# Mutating a nanobody against AbiEi

The target is the abortive infection protein AbiEi from Bifidobacterium longum, or possibly one domain of it.

Target sequence: MRKVADNRFAIGLASAITMFGHTVRVYDLERTICDLFRSRSTVDPQDLQSAFQNYMRSAHTDLVKLMNYAHEFRLVNVMRPYLEAVMPA

Starting nanobody, numbered sequentially like the target: QVQLVETGGGLVQPGGSLKLSCAASGSISRISVMGWYRQAPGKQRELVATMIKKRPITSEDSVKGRFTISRDNAKNTVYLQMNSLKPEDTAVYYCNAIDDTDDDLDYWGQGTQVTVSS

Predicted structure:
């Protein structure tokens, strides 16, 4: 059973400026990764692994933020093998 | 049933150091991930450092390389070495552990107060 809480909806919400100068609200990369894991039963496993590897190679990785979101969404155990596979020993 | 006990908190001057300890007991084979959170007055609890098996993950943005997490497997204890402490580090520090098979089960210590003030 997935917990529903108002503050979890806003986890990872950030602001961005469009090319036309408008402010919009978007989820950060870490929240996007968590959302993919939350929907993993409907996502091709190869696409999930590729998205995670691409995230881990990006210049803007924040692993503490990722783990904090994963804890809030009850995804730590699901995500752990993916982290262990790509992290340096 | 896992119990976590934090020690090592206290009052320290800016620039000082503290080493927090979190000793785990009970059904410790059930623990997959352990970490340190902190909660300052009026703020939400935030993850400061975590240990995934043998791999430490520390927040560079919030602590800028001043904190190091380590683990003594023989003692089932994780440590948080805190150096160059600043008043902004004042908070209650909590140890957290997550059950290996059930993310809905996590364990928290009672917290230990760290106060950085002259």
């Amino acid at each position: 059973m997935r917990k529903v809480a108002d503050n979890r909806f806003a986890i990872g919400l950030a602001s961005a400026i469009t090319m036309f100068g408008h402010t919009v609200r978007v989820y950060d990369l870490e929240r996007t990764i968590c959302d993919l894991f939350r929907s993993r039963s409907t996502v091709d496993p190869q696409d999930l692994q590729s998205a995670f590897q691409n995230y881990m190679r990006s210049a803007h990785t924040d692993l503490v933020k990722l783990m904090n979101y994963a804890h809030e969404f009850r995804l730590v155990n699901v995500m752990r093998p993916y982290l262990e596979a790509v992290m340096p020993a | 049933q896992v119990q976590l006990v934090e020690t090592g908190g206290g009052l320290v001057q800016p620039g000082g150091s503290l080493k927090l300890s979190c000793a785990a007991s009970g059904s410790i084979s059930r623990i997959s991930v352990m970490g340190w959170y902190r909660q300052a007055p009026g703020k939400q609890r935030e993850l400061v450092a975590t240990m995934i098996k043998k791999r430490p993950i520390t927040s560079e943005d919030s602590v800028k390389g001043r904190f190091t997490i380590s683990r003594d497997n023989a003692k089932n204890t994780v440590y948080l070495q805190m150096n160059s402490l600043k008043p902004e580090d004042t908070a209650v520090y909590y140890c957290n552990a997550i059950d290996d098979t059930d993310d809905d089960l996590d364990y928290w210590g009672q917290g230990t107060q760290v106060t950085v003030s002259s």

Every structure and every effect on binding described here is computed, and none is measured.

## p.Ile52Ser + p.Asp100Gln

With p.Ile52Ser + p.Asp100Gln, the binder's predicted affinity stays about where it was. In CDR2, Ile52 lies against the target's Met67, Arg80, Leu83 and Glu84. The smaller serine gives up Met67 and Leu83 but adds a hydrogen bond to Glu84. In CDR3, Gln100 loses the aspartate's salt bridge to target Arg80 and its backbone hydrogen bond to Asn77. Gains and losses may cancel, and the starting design remains the parent.

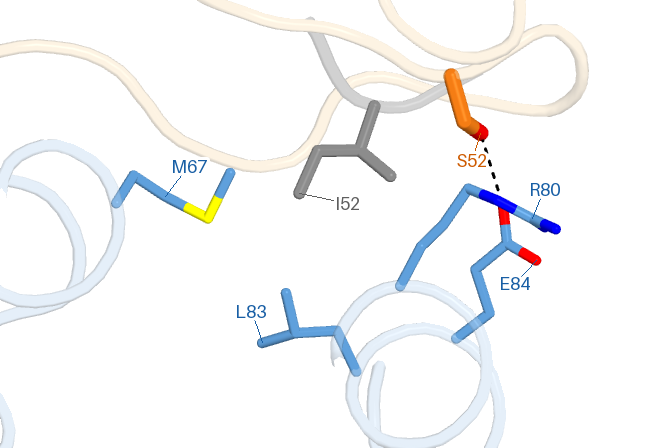
Position 52 in p.Ile52Ser, with the old side chain gray, the new one orange, and target Met67, Arg80, Leu83 and Glu84 blue. Dashes in these pictures mark polar contacts in a single prediction; only those that persist from model to model count as bonds in the text.

## p.Ile52Thr + p.Arg55Gly + p.Pro56Val

After p.Ile52Thr + p.Arg55Gly + p.Pro56Val, the binder is predicted to bind tighter. Thr52 hydrogen-bonds to the target's Glu84 while resting against both Glu84 and Arg80. Gly55 surrenders the arginine's contacts with target Glu84 and Met87, but Val56 takes up both, where proline had no steady partner.

The pose shifts too, bringing binder Lys54 onto Glu84 and binder Thr58 onto the target's Leu63 and Val64. The remodelled loop seems to fit better, though no single mutation can take the credit. This variant becomes the parent.

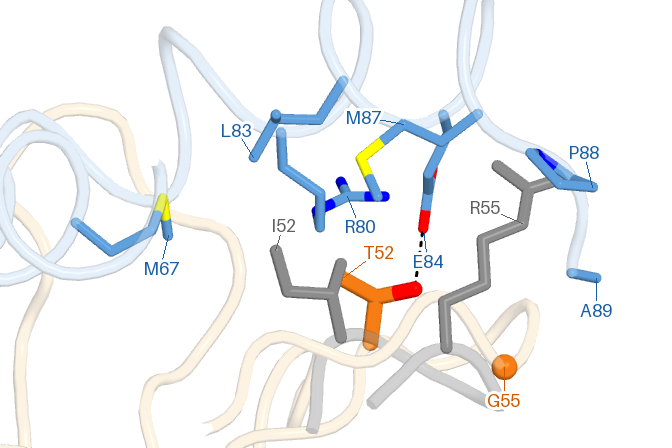
The p.Ile52Thr and p.Arg55Gly sites beside target Met67, Arg80, Leu83, Glu84 and Met87.

## p.Thr52Tyr + p.Lys54Arg

Should p.Thr52Tyr + p.Lys54Arg be adopted, the target is expected to be held far more weakly. No reliable complex emerges, so there are no new contacts to read. A tyrosine ring may be too large for the spot Thr52 occupies against target Arg80 and Glu84, and arginine changes the shape of a second contact with Glu84. The parent stays.

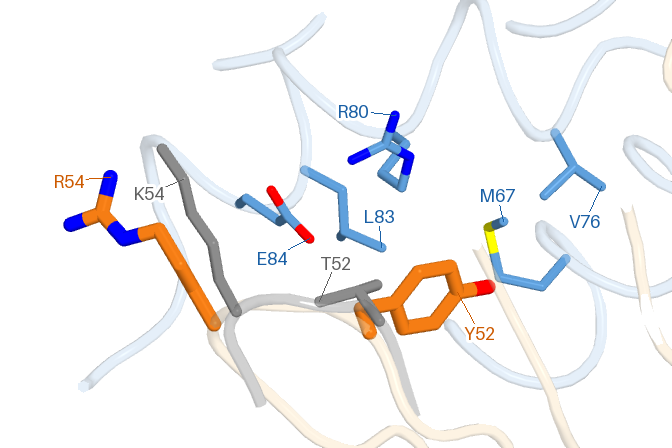
The p.Thr52Tyr and p.Lys54Arg sites near target Arg80, Leu83 and Glu84.

## p.Ser32Asp + p.Thr52Leu + p.Val56Gly

Following p.Ser32Asp + p.Thr52Leu + p.Val56Gly, modelled binding is much weaker, again without a dependable pose. In the parent, Ser32 of CDR1 hydrogen-bonds to target Asn77, and aspartate puts a charge there. Leu52 cannot hydrogen-bond to target Glu84 through its side chain, and Gly56 has nothing to lay against Met87. Any of these could matter, and none is kept.

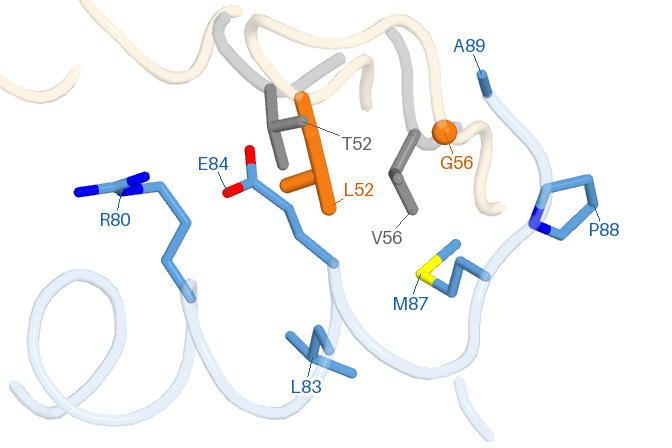
The p.Thr52Leu and p.Val56Gly sites with target Arg80, Leu83, Glu84 and Met87.

## p.Asp99Leu + p.Thr101Ser

With p.Asp99Leu + p.Thr101Ser, predicted affinity rises. Both CDR3 positions hydrogen-bond to the target's Asn77 through the backbone, before and after, so their own contacts do not explain the gain. Elsewhere, binder Asp100 recovers its salt bridge to target Arg80, and binder Val56 reaches Leu83. Removing one charge from a very acidic loop may let it settle differently. Both mutations pass into the new parent.

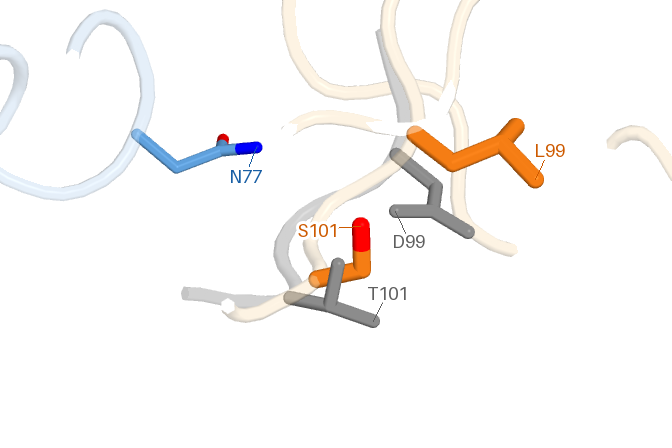
The p.Asp99Leu and p.Thr101Ser sites alongside target Asn77.

## p.Lys54Arg + p.Asp106Ser

After p.Lys54Arg + p.Asp106Ser, the binder is expected to bind far more loosely, and it cannot be placed with confidence. The parent's Asp106, late in CDR3, makes a salt bridge with target Arg74 and a hydrogen bond with His71. Serine cannot supply that charge. Arg54, replacing the lysine on target Glu84, is also suspect, having now appeared in two variants that lose their pose. The parent is unchanged.

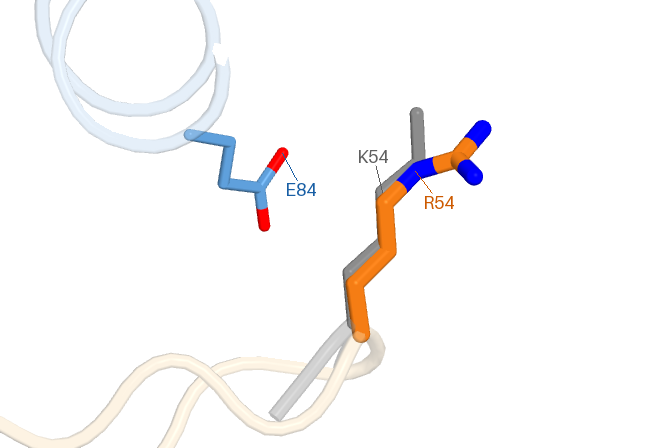
The p.Lys54Arg site near target Glu84, with the variant laid onto the parent's pose.

## p.Ser101Thr + p.Asp106Arg

Should p.Ser101Thr + p.Asp106Arg be adopted, the predicted hold on the target will be much weaker. No trustworthy pose is found. Earlier parents carried Thr101 comfortably, which points toward Arg106: it puts a positive charge where the aspartate paired with the target's positive Arg74. Repulsion is a reasonable inference, and the variant is set aside.

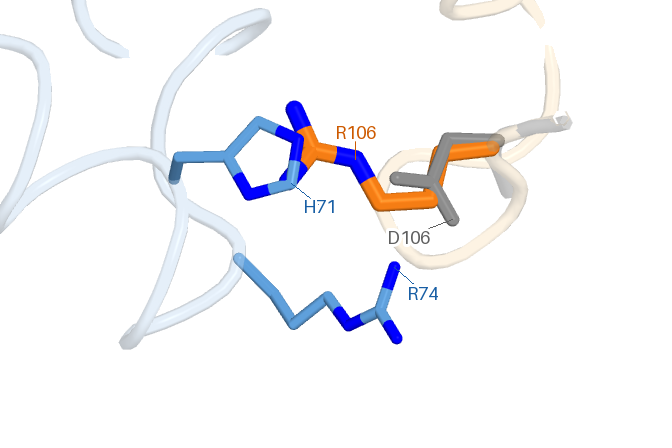
The p.Asp106Arg site near target His71 and Arg74, with the variant laid onto the parent's pose.

## p.Lys54Val + p.Val56Tyr

Following p.Lys54Val + p.Val56Tyr, computed binding falls sharply, and the binder's placement is uncertain. Val54 removes a long, positive side chain from beside the target's acidic Glu84. Tyr56 puts a large ring where a compact valine meets target Leu83, Glu84 and Met87. Lost charge complementarity and crowding are both plausible, and the parent stands.

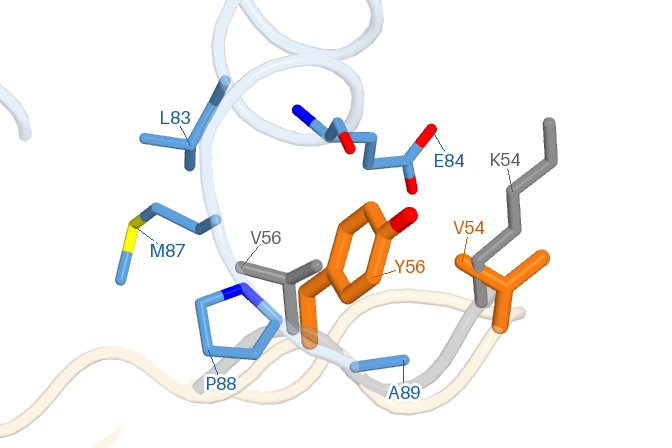
The p.Val56Tyr and p.Lys54Val sites near target Leu83, Glu84 and Met87, with the variant laid onto the parent's pose.

## p.Thr58Ile + p.Ser101Thr

With p.Thr58Ile + p.Ser101Thr, modelled affinity rises. Thr58 in CDR2 already touches the target's Leu63, Val64 and Met67. Isoleucine keeps all three and extends to Leu83 and Met87, spanning a hydrophobic patch that should suit a hydrocarbon better than a hydroxyl. Binder Val56 lets go of Leu83.

Position 101 returns to its starting threonine with the same backbone bond to target Asn77, so Ile58 is the likelier source of the gain, though it is not tested alone. This variant is the new parent.

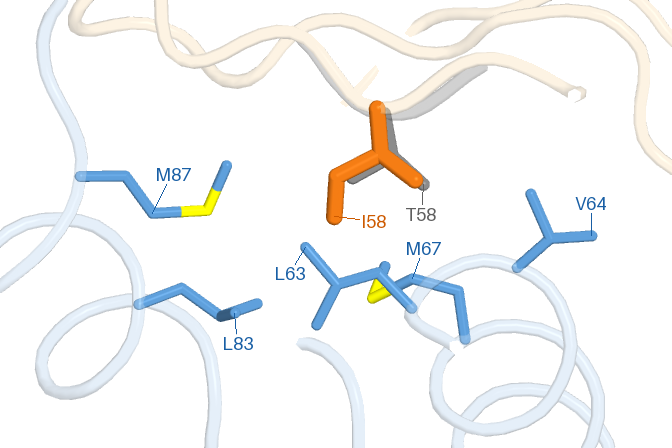
The p.Thr58Ile site among target Leu63, Val64, Met67, Leu83 and Met87.

## p.Thr52Ser + p.Ile58Thr

After p.Thr52Ser + p.Ile58Thr, the binder is predicted to bind much more loosely. Thr58 holds only target Leu63 and Met67 of the five residues that isoleucine covers. Ser52 keeps the hydrogen bond to target Glu84 but no longer nestles against it or Arg80. Serine was tolerated here in the first variant, so any cost probably depends on the surrounding loop. Thinner packing at both sites is the likely problem, and the parent is retained.

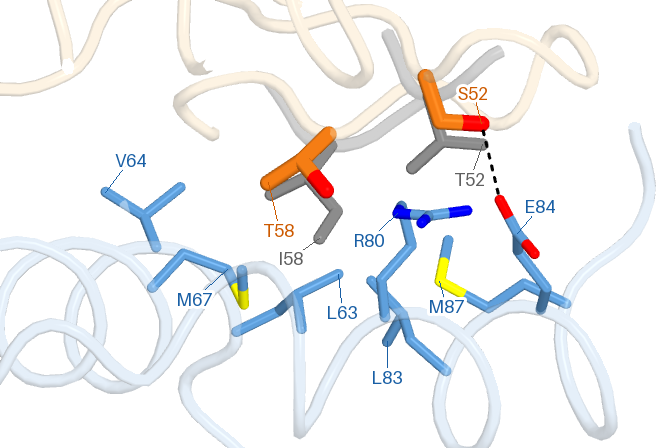
The p.Ile58Thr and p.Thr52Ser sites with target Leu63, Val64, Met67, Arg80, Leu83, Glu84 and Met87.

## p.Ser32Arg + p.Lys54Arg + p.Val56Ile

Should p.Ser32Arg + p.Lys54Arg + p.Val56Ile be adopted, the target is expected to be held far more weakly. Arg32 loses the serine's hydrogen bond to target Asn77 and brings its charge close to Arg80, which also loses its salt bridge to binder Asp100. Arg54 still rests on target Glu84, and Ile56 adds Ala89 to the valine's contacts. The like charges are the most visible fault, although every variant with Arg54 has fared badly. Nothing is carried forward.

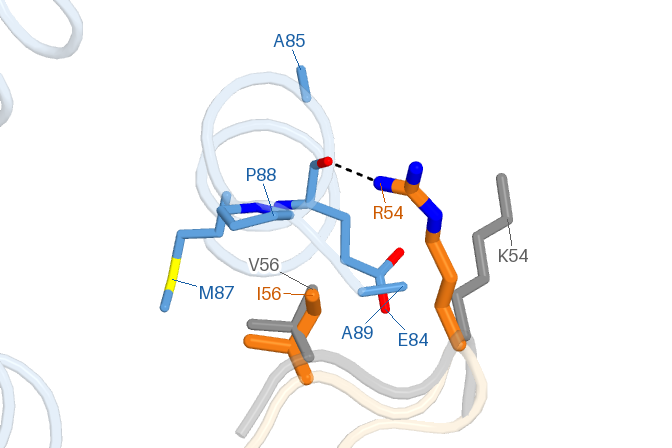
The p.Val56Ile and p.Lys54Arg sites beside target Glu84, Met87 and Ala89.

## p.Ser32Asp + p.Asp106Ser

Following p.Ser32Asp + p.Asp106Ser, the binder is predicted to bind more weakly. Asp32 gains a salt bridge to target Arg80, but it drops the hydrogen bond to Asn77 and sits near the equally negative Glu84. Ser106 only grazes target His71 and leaves Arg74 without that salt bridge. One new ion pair apparently does not repay these costs, so the parent stays.

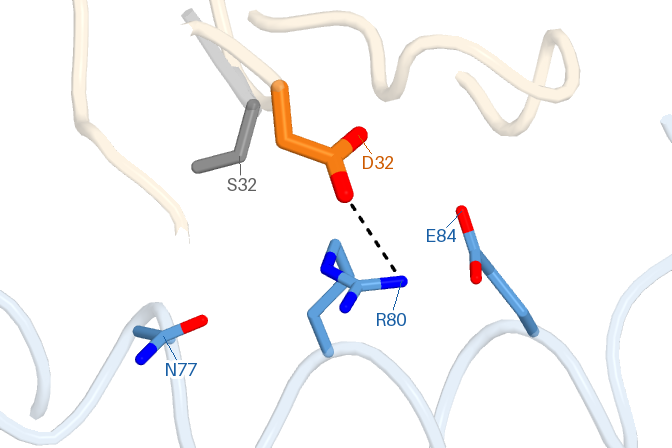
The p.Ser32Asp site with target Asn77, Arg80 and Glu84.

## p.Ser32Asn + p.Ile98Thr + p.Asp100Ile

With p.Ser32Asn + p.Ile98Thr + p.Asp100Ile, predicted affinity falls steeply. Asn32 hydrogen-bonds to target Arg80 in place of Asn77. Thr98 keeps the isoleucine's contact with target Val76 and adds a backbone bond to Asn77, while Ile100 loses the salt bridge to Arg80. Further along CDR3, binder Asp104 and Asp106 lose their backbone bond and salt bridge, respectively, to target Arg74. That wider loosening may matter more than any one local change. The variant is dropped.

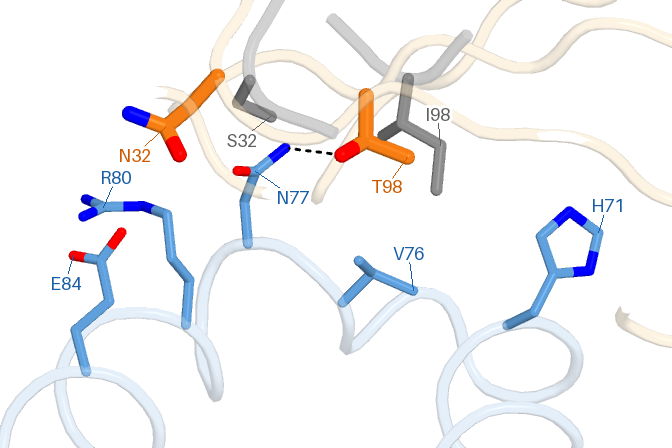
The p.Ser32Asn and p.Ile98Thr sites near target His71, Val76, Asn77, Arg80 and Glu84.

## p.Thr50Ser + p.Asp100Asn

After p.Thr50Ser + p.Asp100Asn, the binder is expected to bind about as before. Position 50 in CDR2 only brushes target Met67 with either side chain. Asn100 gives up the salt bridge to target Arg80, and framework Leu47 gains a backbone hydrogen bond to target Asn68. As with Gln100 earlier, the salt bridge looks dispensable. With no clear gain, the parent is kept.

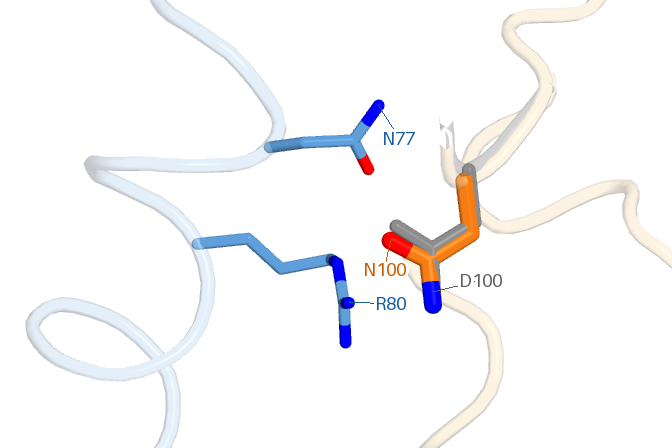
The p.Asp100Asn site near target Asn77 and Arg80.

## p.Thr52Ala + p.Val56Thr

Should p.Thr52Ala + p.Val56Thr be adopted, the modelled grip on the target will weaken. Ala52 has no hydroxyl and hardly reaches target Arg80 or Glu84. Thr56 keeps the valine's contacts and offers its own hydrogen bond to Glu84, yet binder Lys54 leaves that residue, and binder Ser32 and Asp100 lose their hold on Arg80. This suggests that Thr52 helps seat its neighbours as well as bonding. The parent remains.

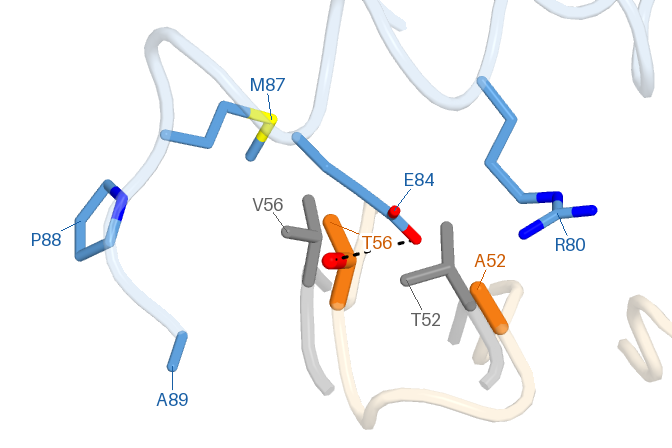
The p.Val56Thr and p.Thr52Ala sites beside target Arg80, Glu84 and Met87.

## p.Asp100Trp + p.Leu105Val

Following p.Asp100Trp + p.Leu105Val, computed binding is weaker. Trp100 loses the salt bridge to target Arg80, and its ring only skims Asn77. Position 105 is marginal to target Arg74 either way. Since Asn100 was tolerated, the more telling loss may be the salt bridge between binder Asp106 and Arg74, which also disappeared in the Ile100 variant. Neither mutation is kept.

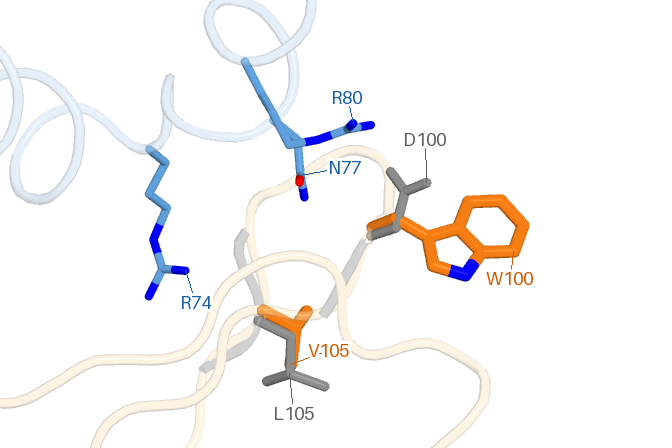
The p.Asp100Trp and p.Leu105Val sites with target Arg74, Asn77 and Arg80.

## p.Ser32Thr + p.Thr52His + p.Asp106Glu

With p.Ser32Thr + p.Thr52His + p.Asp106Glu, predicted affinity falls a long way, and no credible pose remains. All three side chains grow: Thr32 adds a methyl at the contact with target Asn77, His52 brings a ring to the site by Arg80 and Glu84, and Glu106 lengthens the acid facing His71 and Arg74. His52 recalls the bulky Tyr52 and Leu52 variants, but the effects cannot be separated. The parent stands.

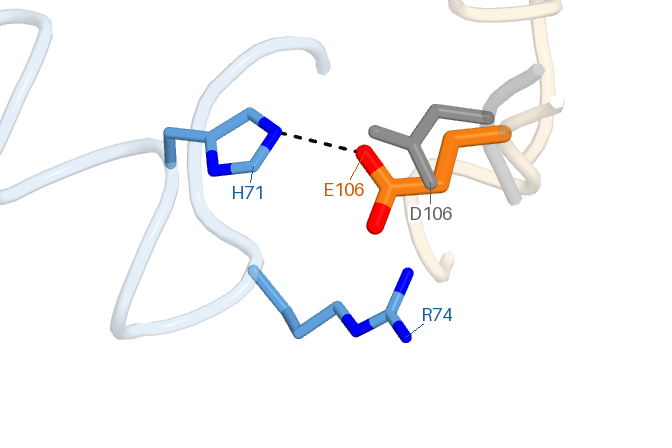
The p.Asp106Glu site near target His71 and Arg74.

## What the predictions favor against AbiEi

The best design carries p.Ile52Thr + p.Arg55Gly + p.Pro56Val + p.Thr58Ile + p.Asp99Leu. It is predicted to bind far better than the start, with a confidently modelled interface.

Final sequence: QVQLVETGGGLVQPGGSLKLSCAASGSISRISVMGWYRQAPGKQRELVATMTKKGVIISEDSVKGRFTISRDNAKNTVYLQMNSLKPEDTAVYYCNAILDTDDDLDYWGQGTQVTVSS

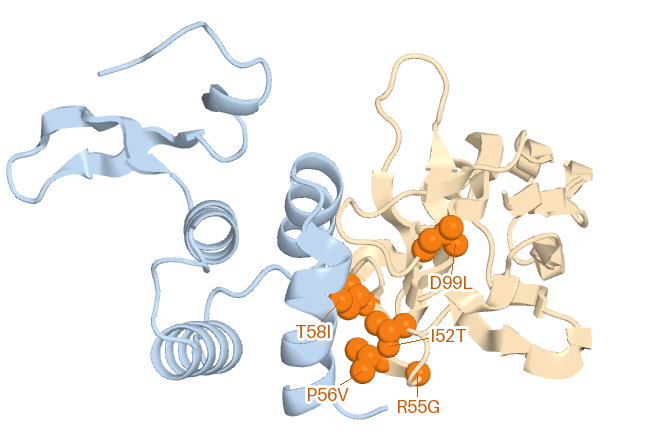
The final complex, with the target pale blue, the binder pale orange and the side chains that differ from the start as orange spheres.

In CDR2, the predictions favor a branched hydrophobic residue at 58, covering the target's Leu63, Val64, Met67, Leu83 and Met87. Around target Glu84 they favor the binder's compact, hydrogen-bonding Thr52, together with Lys54, Gly55 and a modestly sized Val56. In CDR1, they favor a small, neutral Ser32 next to target Asn77 and Arg80.

CDR3 is mostly polar in its contacts. The backbone at 99 and 101 bonds to target Asn77, and Asp106 pairs with target His71 and Arg74. Binder Asp104, never mutated, bonds to the target backbone from Arg74 to Asn77, while binder Val33 and Ile98 cover target Val76. Position 50 appears to tolerate serine, and position 100 a neutral amide.

The predictions argue against bulk or alanine at binder position 52, charge at 32, large hydrophobic residues at 100, and replacing Lys54 or Asp106. Because every variant combines mutations, these preferences are inferred from patterns across the variants.